Q: The target is a redoxin domain-containing protein from Campylobacterales: METIIKGVSKPLLKNERKIGSEAPAIILEMLNGEMKVIGMMATKVQVMITLPFQNSLSKELLNIIEKYQEQAFIYLICSTKLEEEVNIENSSVDFVEFSKKFGVYIDETLCAKSLFIINKDGQFVYKEITKDVEDAFDLEMFETKLDEAIHFKKKGHVHETWMGA

The starting minibinder is: GFMSRRERLRRRAFRRGVRGIIENLEAFRVVLLSEFLEYFGIVIPNPTPEQAERELARLPEEDQRRFRRNLDAIEDQLRRRERARRAA

In silico complex, binder last:
């Protein structure tokens, strides 16, 4: 698989993550200096957004992040600096191991532009890796899939009825 | 507002970077296991290693293996980073 960065085609590390498969557990350092484990089964749906550059972050994407931030764990990972108005507790530039495990690694300085949704069971339910860094995410599909994952009820009442402090 | 004992334990276990986690690995493991148990509706407000391990042992074998896989992967990641830091 390849992605285009500033007009140059870049191969991605072959590590495809398939819809329905178990997400890998990863630890990374957030901008506030706290280490977080992500990808495991969790009490909320998880969203992982990777950006090669901070200017790949659109206002429309930020609006969706803000809309859902109380209903999902939303993580923003950038391969360069990230100085925008972002949640420093859930944003990171510690991208290398994450990008390798999620199949969005280009090299030690750069990741692809991507978006993943992981349900409470720790399984991938949505994946988008843009063909070109300049392509916008399909935000309508992202929001539809995120809302669906958040409200999905299966044997999930195990999580909802006694998830207290 | 008031911070729970678990949140205070989490802050201690996770805030000091890779080296700090490795130096307090037992505390890190207890916090991570307690968070995993919450998925199953098991809440341990002030977890000890013994309490958390007892609850893990009550889960189906597949779920126990899943936690161990996840923990092993994370500890491998931490060890690689610490080795790289020492070599630099």
């Amino acid at each position: 698989m390849e992605t285009i960065i500033k007009g140059v085609s870049k191969p991605l590390l072959k590590n495809e993550r398939k819809i329905g498969s178990e997400a890998p557990a990863i630890i990374l350092e957030m901008l506030n200096g706290e280490m977080k484990v992500i990808g495991m089964m969790a009490t909320k749906v998880q969203v992982m957004i990777t950006l090669p550059f901070q200017n790949s972050l659109s206002k429309e994407l930020l609006n969706i992040i803000e809309k859902y931030q109380e209903q999902a764990f939303i993580y923003l990972i950038c391969s360069t600096k990230l100085e925008e108005e972002v949640n420093i507790e859930n944003s990171s530039v510690d991208f290398v191991e994450f990008s390798k495990k999620f199949g969005v690694y280009i090299d030690e300085t750069l990741c692809a532009k991507s978006l993943f949704i992981i349900n409470k069971d720790g399984q991938f339910v949505y994946k988008e890796i843009t063909k070109d860094v300049e392509d916008a995410f399909d935000l309508e599909m992202f929001e539809t899939k995120l809302d669906e994952a958040i409200h999905f009820k299966k044997k999930g009442h195990v999580h909802e009825t006694w998830m207290g402090a | 507002g008031f911070m729970s004992r678990r949140e205070r334990l989490r802050r201690r276990a996770f805030r000091r970077g890779v080296r700090g986690i490795i130096e307090n690995l037992e505390a890190f493991r207890v916090v991570l296991l307690s968070e995993f148990l919450e998925y199953f509706g098991i809440v341990i407000p002030n977890p000890t290693p013994e309490q958390a391990e007892r609850e893990l042992a009550r889960l189906p074998e597949e779920d126990q293996r899943r936690f161990r896989r996840n923990l092993d992967a994370i500890e491998d990641q931490l060890r690689r980073r610490e080795r790289a830091r020492r070599a630099a």

A: All structures and outcomes here are computed predictions, not measurements.

Q: Binder Phe14 touches target Met35, binder Gln77 hydrogen-bonds to target Ile27's backbone, and binder Arg80 pairs with target Glu97. What's the verdict on Phe14Tyr + Gln77Tyr + Arg80Tyr?

A: Unfavorable: weaker predicted binding, so the start remains the parent, the design each trial builds on until one beats it. Tyr14 keeps its contacts, but Gln77's hydrogen bond and Arg80's salt bridge disappear, probably explaining the drop.

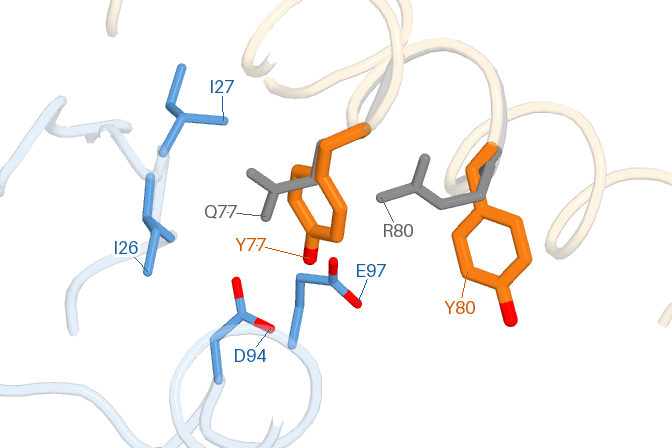
Gln77Tyr + Arg80Tyr near target Ile27 and Glu97, with old side chains gray, new ones orange and target residues blue. The close-ups each come from a single predicted structure, whose polar contacts are dashed; only those that persist from model to model count as bonds in the text.

Q: If the binder carried Phe14Asp + Phe36Tyr + Ile74Gln, would it bind more strongly? Phe36 rests on target Met40 and Met41, and Ile74 on target Ala25, Ile27 and Val37.

A: No, predicted binding weakens greatly, with no reliable pose. Burying polar groups against these hydrophobic residues may be costly.

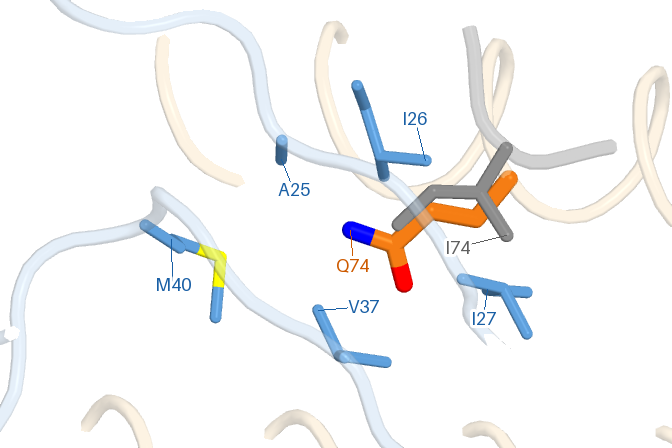
Ile74Gln beside target Ala25, Ile27 and Val37.

Q: How should Arg6Leu + Ile74Val + Arg81Lys rank against the parent? Arg6 grazes target Ala165, and Arg81 pairs with target Asp94.

A: Above it in predicted binding, making this the new parent. Leu6 has no lasting contact, Val74 keeps isoleucine's partners, and Lys81 retains the salt bridge while reaching target Ile27. Binder Gln77 gains a hydrogen bond to target Ala25's backbone, so the helix carrying these last residues may sit more snugly.

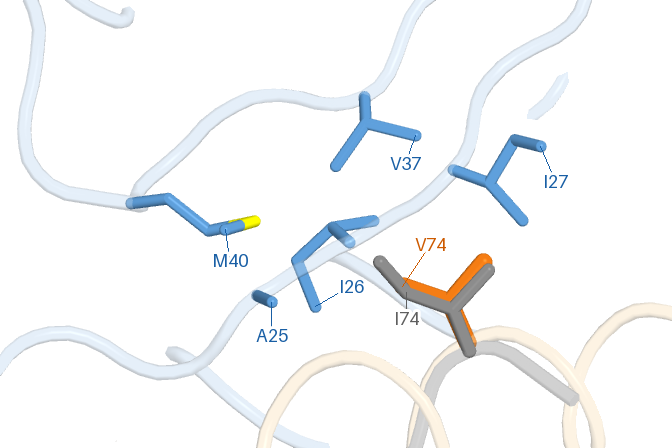
Ile74Val beside target Ala25, Ile27 and Val37.

Q: Would Phe14Leu + Glu55His + Asn70Asp strengthen the grip? Phe14 lies on target Met35, Glu55 has no regular partner, and Asn70 meets target Ala25 and Met40.

A: No, modelled binding stays roughly where it was. Asp70 packs as asparagine does and His55 stays unengaged. Leu14 keeps a backbone hydrogen bond to target Met35 but loses its packing, as does binder Phe40 on target Met41.

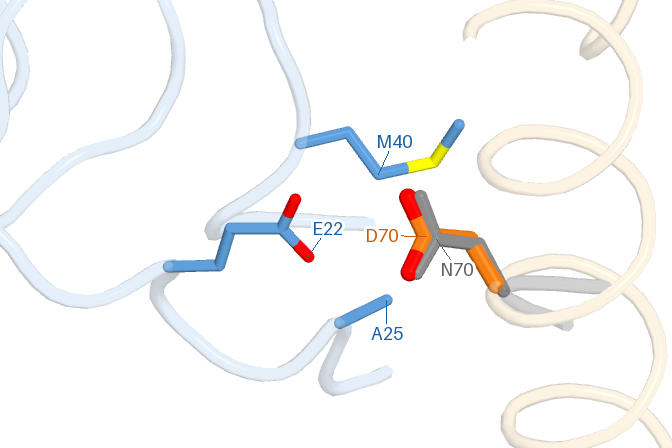
Asn70Asp near target Glu22, Ala25 and Met40.

Q: How's binding affected by Leu32Val + Gly41His + Leu78Tyr? Leu32 spans target Val37 and Met40, Gly41 grazes target His159, and Leu78 meets target Ile27.

A: Very negatively, in the prediction. Val32 loses target Val37, Tyr78 only brushes target Ile27, and a shifted pose separates binder Phe14 from target Met35. Valine may be too short, or tyrosine too bulky.

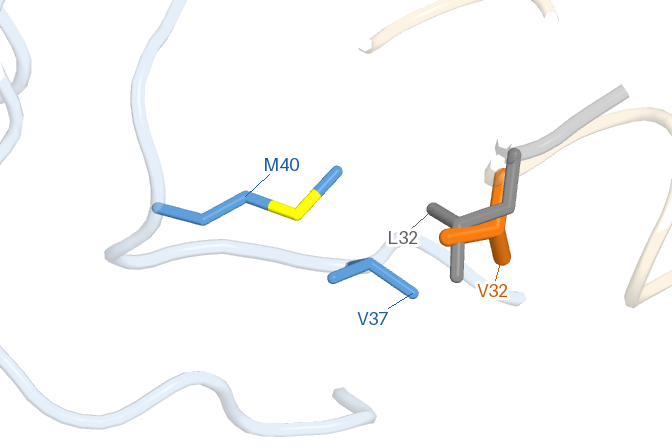
Leu32Val beside target Val37 and Met40.

Q: What's the verdict on Leu32Ser + Tyr39Phe + Arg69Glu? Tyr39's contacts include target Met41 and a hydrogen bond to target Asp121, while Arg69 pairs with target Glu22.

A: Unfavorable: much weaker predicted binding. Ser32 and Glu69 disengage, and Phe39 meets target Ala42 in a shifted pose. Lost hydrophobic packing and charge repulsion could both contribute.

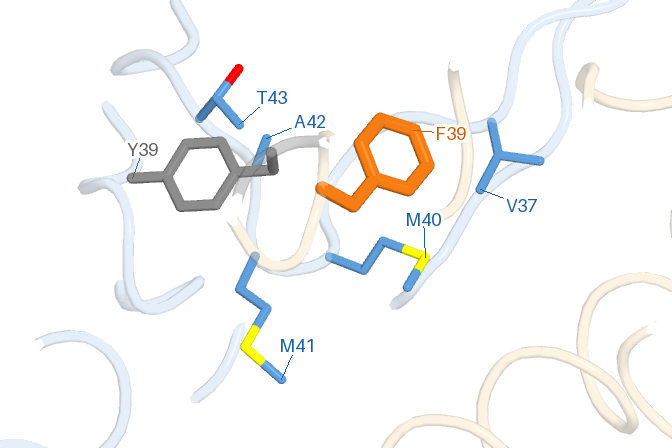
Tyr39Phe near target Met41 and Ala42, with the parent overlaid on the new pose.

Q: With Phe28Met + Val74Ala + Leu78Lys, would binding get stronger? All the old residues touch target Ile27, and Phe28 and Val74 also reach target Val37.

A: No, it is predicted to weaken sharply. No dependable pose emerges, but the swaps probably strip hydrophobic cover from that strand surface.

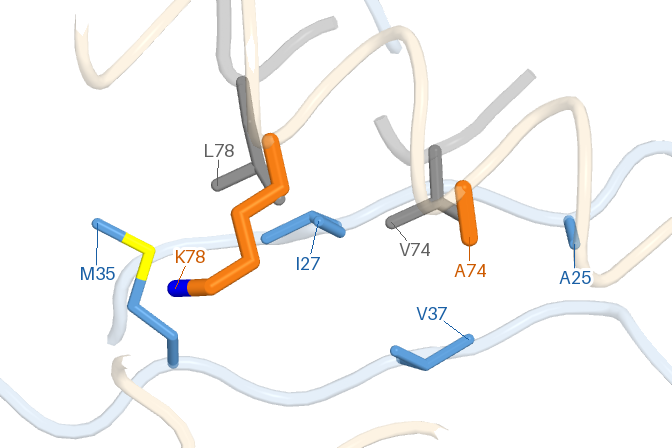
Val74Ala + Leu78Lys near target Ala25, Ile27 and Val37.

Q: Where should Arg66Val + Phe67Leu + Val74Arg rank? Arg66 pairs with target Glu22, and Phe67 leans on target Met40.

A: Far below the parent in predicted binding, with an uncertain pose. A long, charged arginine plausibly fits valine's hydrophobic site badly, and Val66 cannot form a salt bridge.

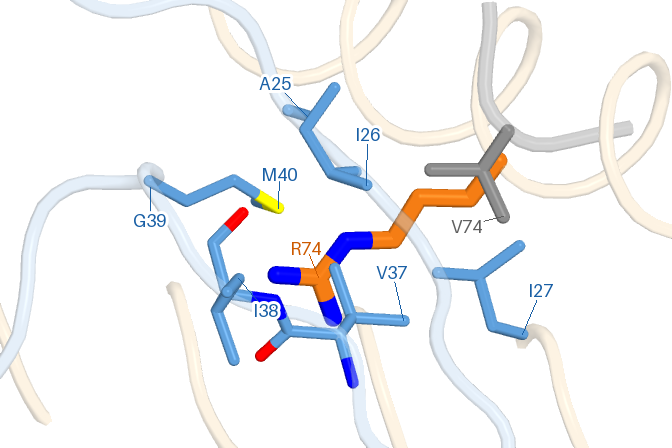
Val74Arg, overlaid on the parent's pose, near target Ala25, Ile27 and Val37.

Q: Would Arg15Lys + Phe67Met + Leu78Ile tighten the grip? Arg15 skims target Gly33 and Glu34, while the others meet target Met40 and Ile27, respectively.

A: No, computed binding hardly changes. Lys15 settles against target Glu34, while binder Phe28 loses target Val37. Met67 and Ile78 keep their partners, suggesting these positions accept some other hydrophobic residues.

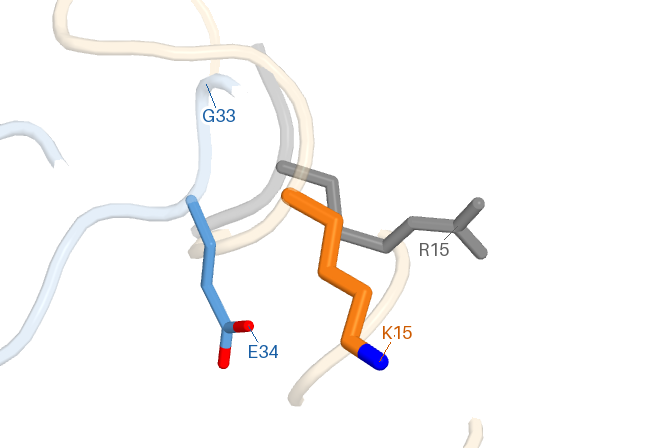
Arg15Lys beside target Gly33 and Glu34.

Q: How's binding affected by Tyr39Gly + Gly41Arg + Arg66His? Tyr39 and Arg66 both touch target Met41 and Asp121, while Gly41 is peripheral.

A: It isn't, really, by prediction. The pose shifts, Gly39 gives up tyrosine's packing, and Arg41 brushes target Glu160. His66 hydrogen-bonds to target Glu22 and the backbone of target Met41, perhaps compensating.

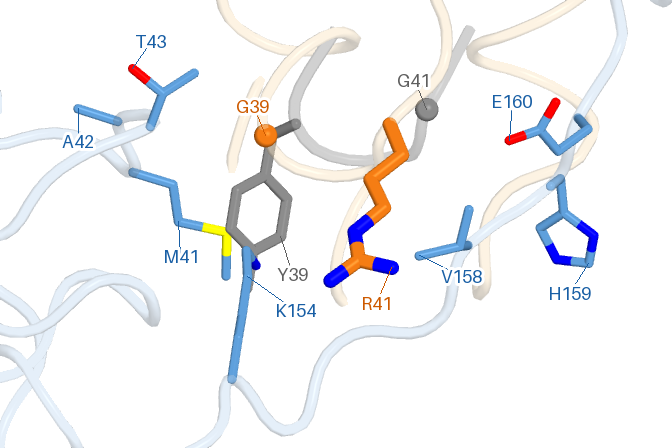
Tyr39Gly + Gly41Arg near target Thr43, Lys154 and Glu160.

Q: What's the verdict on Leu32Ala + Phe36Tyr + Lys81Arg? Leu32 and Phe36 share target Met40, and Lys81 meets target Ile27 and Asp94.

A: Unfavorable: far weaker modelled binding. Tyr36 keeps its packing and Arg81 pairs with target Asp94 and Glu97, but Ala32 loses contact and binder Phe28 leaves target Ile27. Extra charge pairing apparently cannot replace the lost packing.

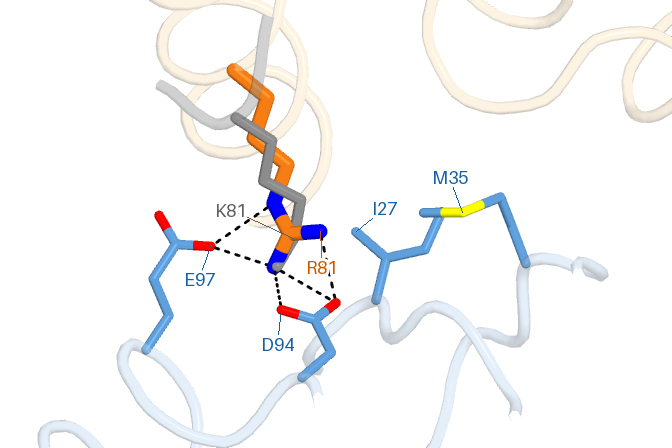
Lys81Arg near target Ile27, Asp94 and Glu97.

Q: If the binder carried Glu38Asp + Phe67Ile + Val74Glu, would binding strengthen? Glu38 has no stable partner, Phe67 touches target Met40, and Val74 covers target Ala25, Ile27 and Val37.

A: No, it is expected to weaken greatly, and the pose is unresolved. Burying a charge at binder position 74 is a likely cause, though not an isolated one.

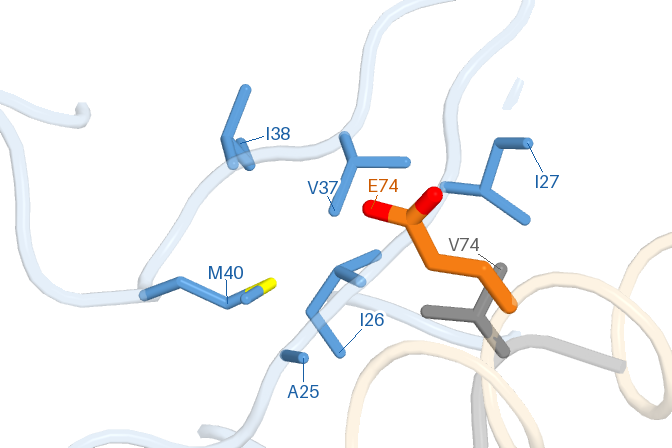
Val74Glu, overlaid on the parent's pose, near target Ala25, Ile27 and Val37.

Q: How should Ile21Val + Arg58Ala + Asn70Asp rank? Ile21 touches target Met35, Arg58 is unengaged, and Asn70 meets target Ala25 and Met40.

A: Above the parent in predicted binding, so it takes over. The swapped positions keep the same contacts, while binder Gly17 gains a backbone hydrogen bond with target Gly33, which may help. Asn70Asp also appears in a neutral trial, so its share is unclear.

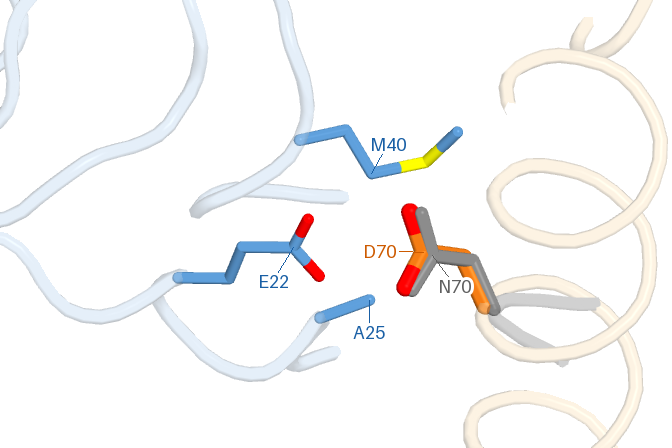
Asn70Asp beside target Glu22, Ala25 and Met40.

Q: Would Phe14Trp + Tyr39Phe + Arg80Tyr strengthen the grip? The old residues' partners include target Met35, Asp121 and Glu97, respectively.

A: No, the predicted grip weakens. Trp14 keeps its contacts, Phe39 loses the hydrogen bond, and Tyr80 loses the salt bridge. Since an earlier trial tolerates removing Tyr39, the salt bridge seems the likelier cost.

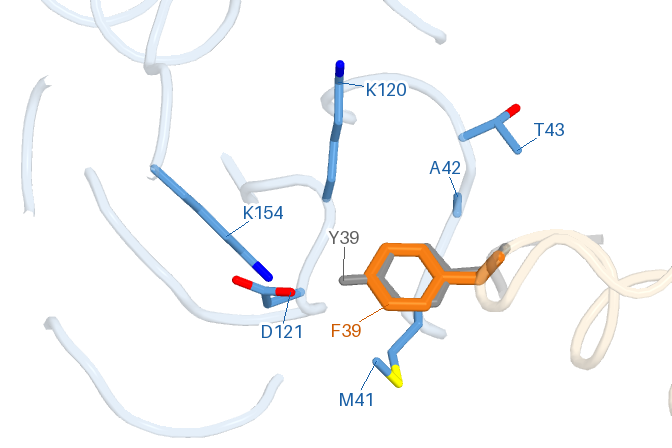
Tyr39Phe near target Met41, Lys120 and Asp121.

Q: How's binding affected by Leu32Ala + Glu38Asp + Tyr39Phe? Leu32 covers target Val37 and Met40, Glu38 skims target Thr43, and Tyr39 bonds to target Asp121.

A: Negatively, as modelled. Asp38 remains peripheral, and Phe39 packs without the hydrogen bond. Ala32 again loses contact, probably because it is too short.

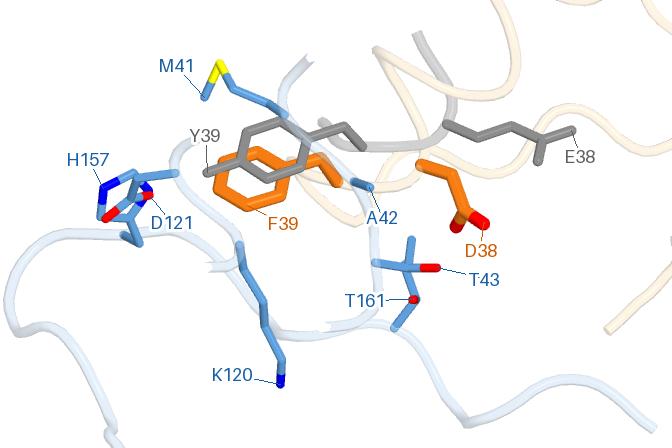
Tyr39Phe + Glu38Asp near target Met41, Thr43 and Asp121.

Q: What's the verdict on Leu32Glu + Phe40Gln + Arg66Gln? Binder Phe40 and Arg66 both touch target Met41, and Arg66 pairs with target Glu22.

A: Unfavorable: much weaker predicted binding, in a different pose. Glu32 leaves leucine's site, Gln40 hydrogen-bonds to target Asp121 and Lys154, and Gln66 lacks the salt bridge. The hydrophobic patch probably suits these polar replacements poorly.

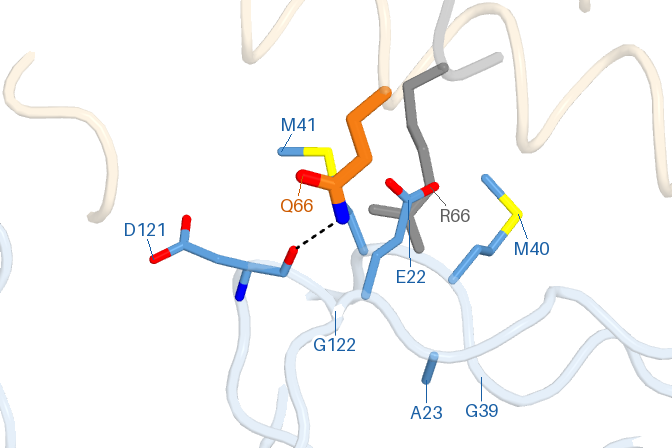
Arg66Gln near target Glu22, Met41 and Asp121.

Q: With Arg66Tyr + Asp70Thr + Lys81Met, would binding get stronger? Arg66 and Lys81 pair with target Glu22 and Asp94, and Asp70 meets target Ala25 and Met40.

A: No, it is predicted to weaken instead. Tyr66 and Thr70 still pack, but both salt bridges go, along with binder Gly17's hydrogen bond and packing by binder Val18 and Phe67. These losses may add up.

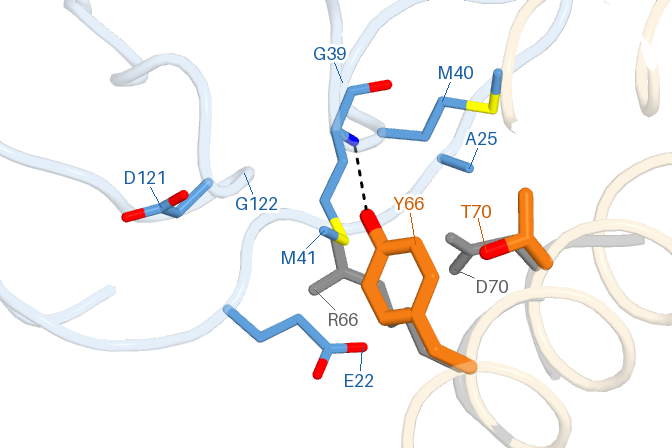
Arg66Tyr + Asp70Thr near target Glu22, Ala25 and Met40.

Q: Which design comes out best?

A: The one carrying Arg6Leu + Ile21Val + Arg58Ala + Asn70Asp + Ile74Val + Arg81Lys has a confidently modelled interface and far better predicted binding than the start: GFMSRLERLRRRAFRRGVRGVIENLEAFRVVLLSEFLEYFGIVIPNPTPEQAERELAALPEEDQRRFRRDLDAVEDQLRRKERARRAA

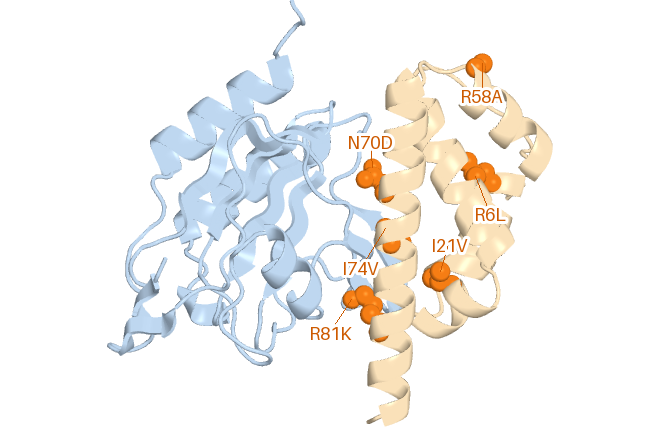
The final complex, with the target pale blue, the binder pale orange and changed side chains as orange spheres.

Q: What does this target want from a binder?

A: The predictions favor hydrophobic cover over target Ala25, Ile27, Val37, Met40 and Met41. On the binder, that means leucine at 32 and valine at 74, supported by Phe28, Phe36, Phe40 and nonpolar residues at 67 and 78.

Around that core, they favor backbone pairing from binder Phe14 and Gly17 to target Met35 and Gly33, and hydrogen bonds from binder Gln77 to the target backbone. Positive side chains suit the acidic rim: binder Arg66 and Arg69 at target Glu22, Arg80 at target Glu97, and Lys81 at target Asp94. Binder positions 39 and 66 show some latitude.

Designs fare worse with small or polar residues at 32, alanine or polar or charged residues at 74, or tyrosine at 36 or 80. Because the swaps come in groups, each preference remains an inference.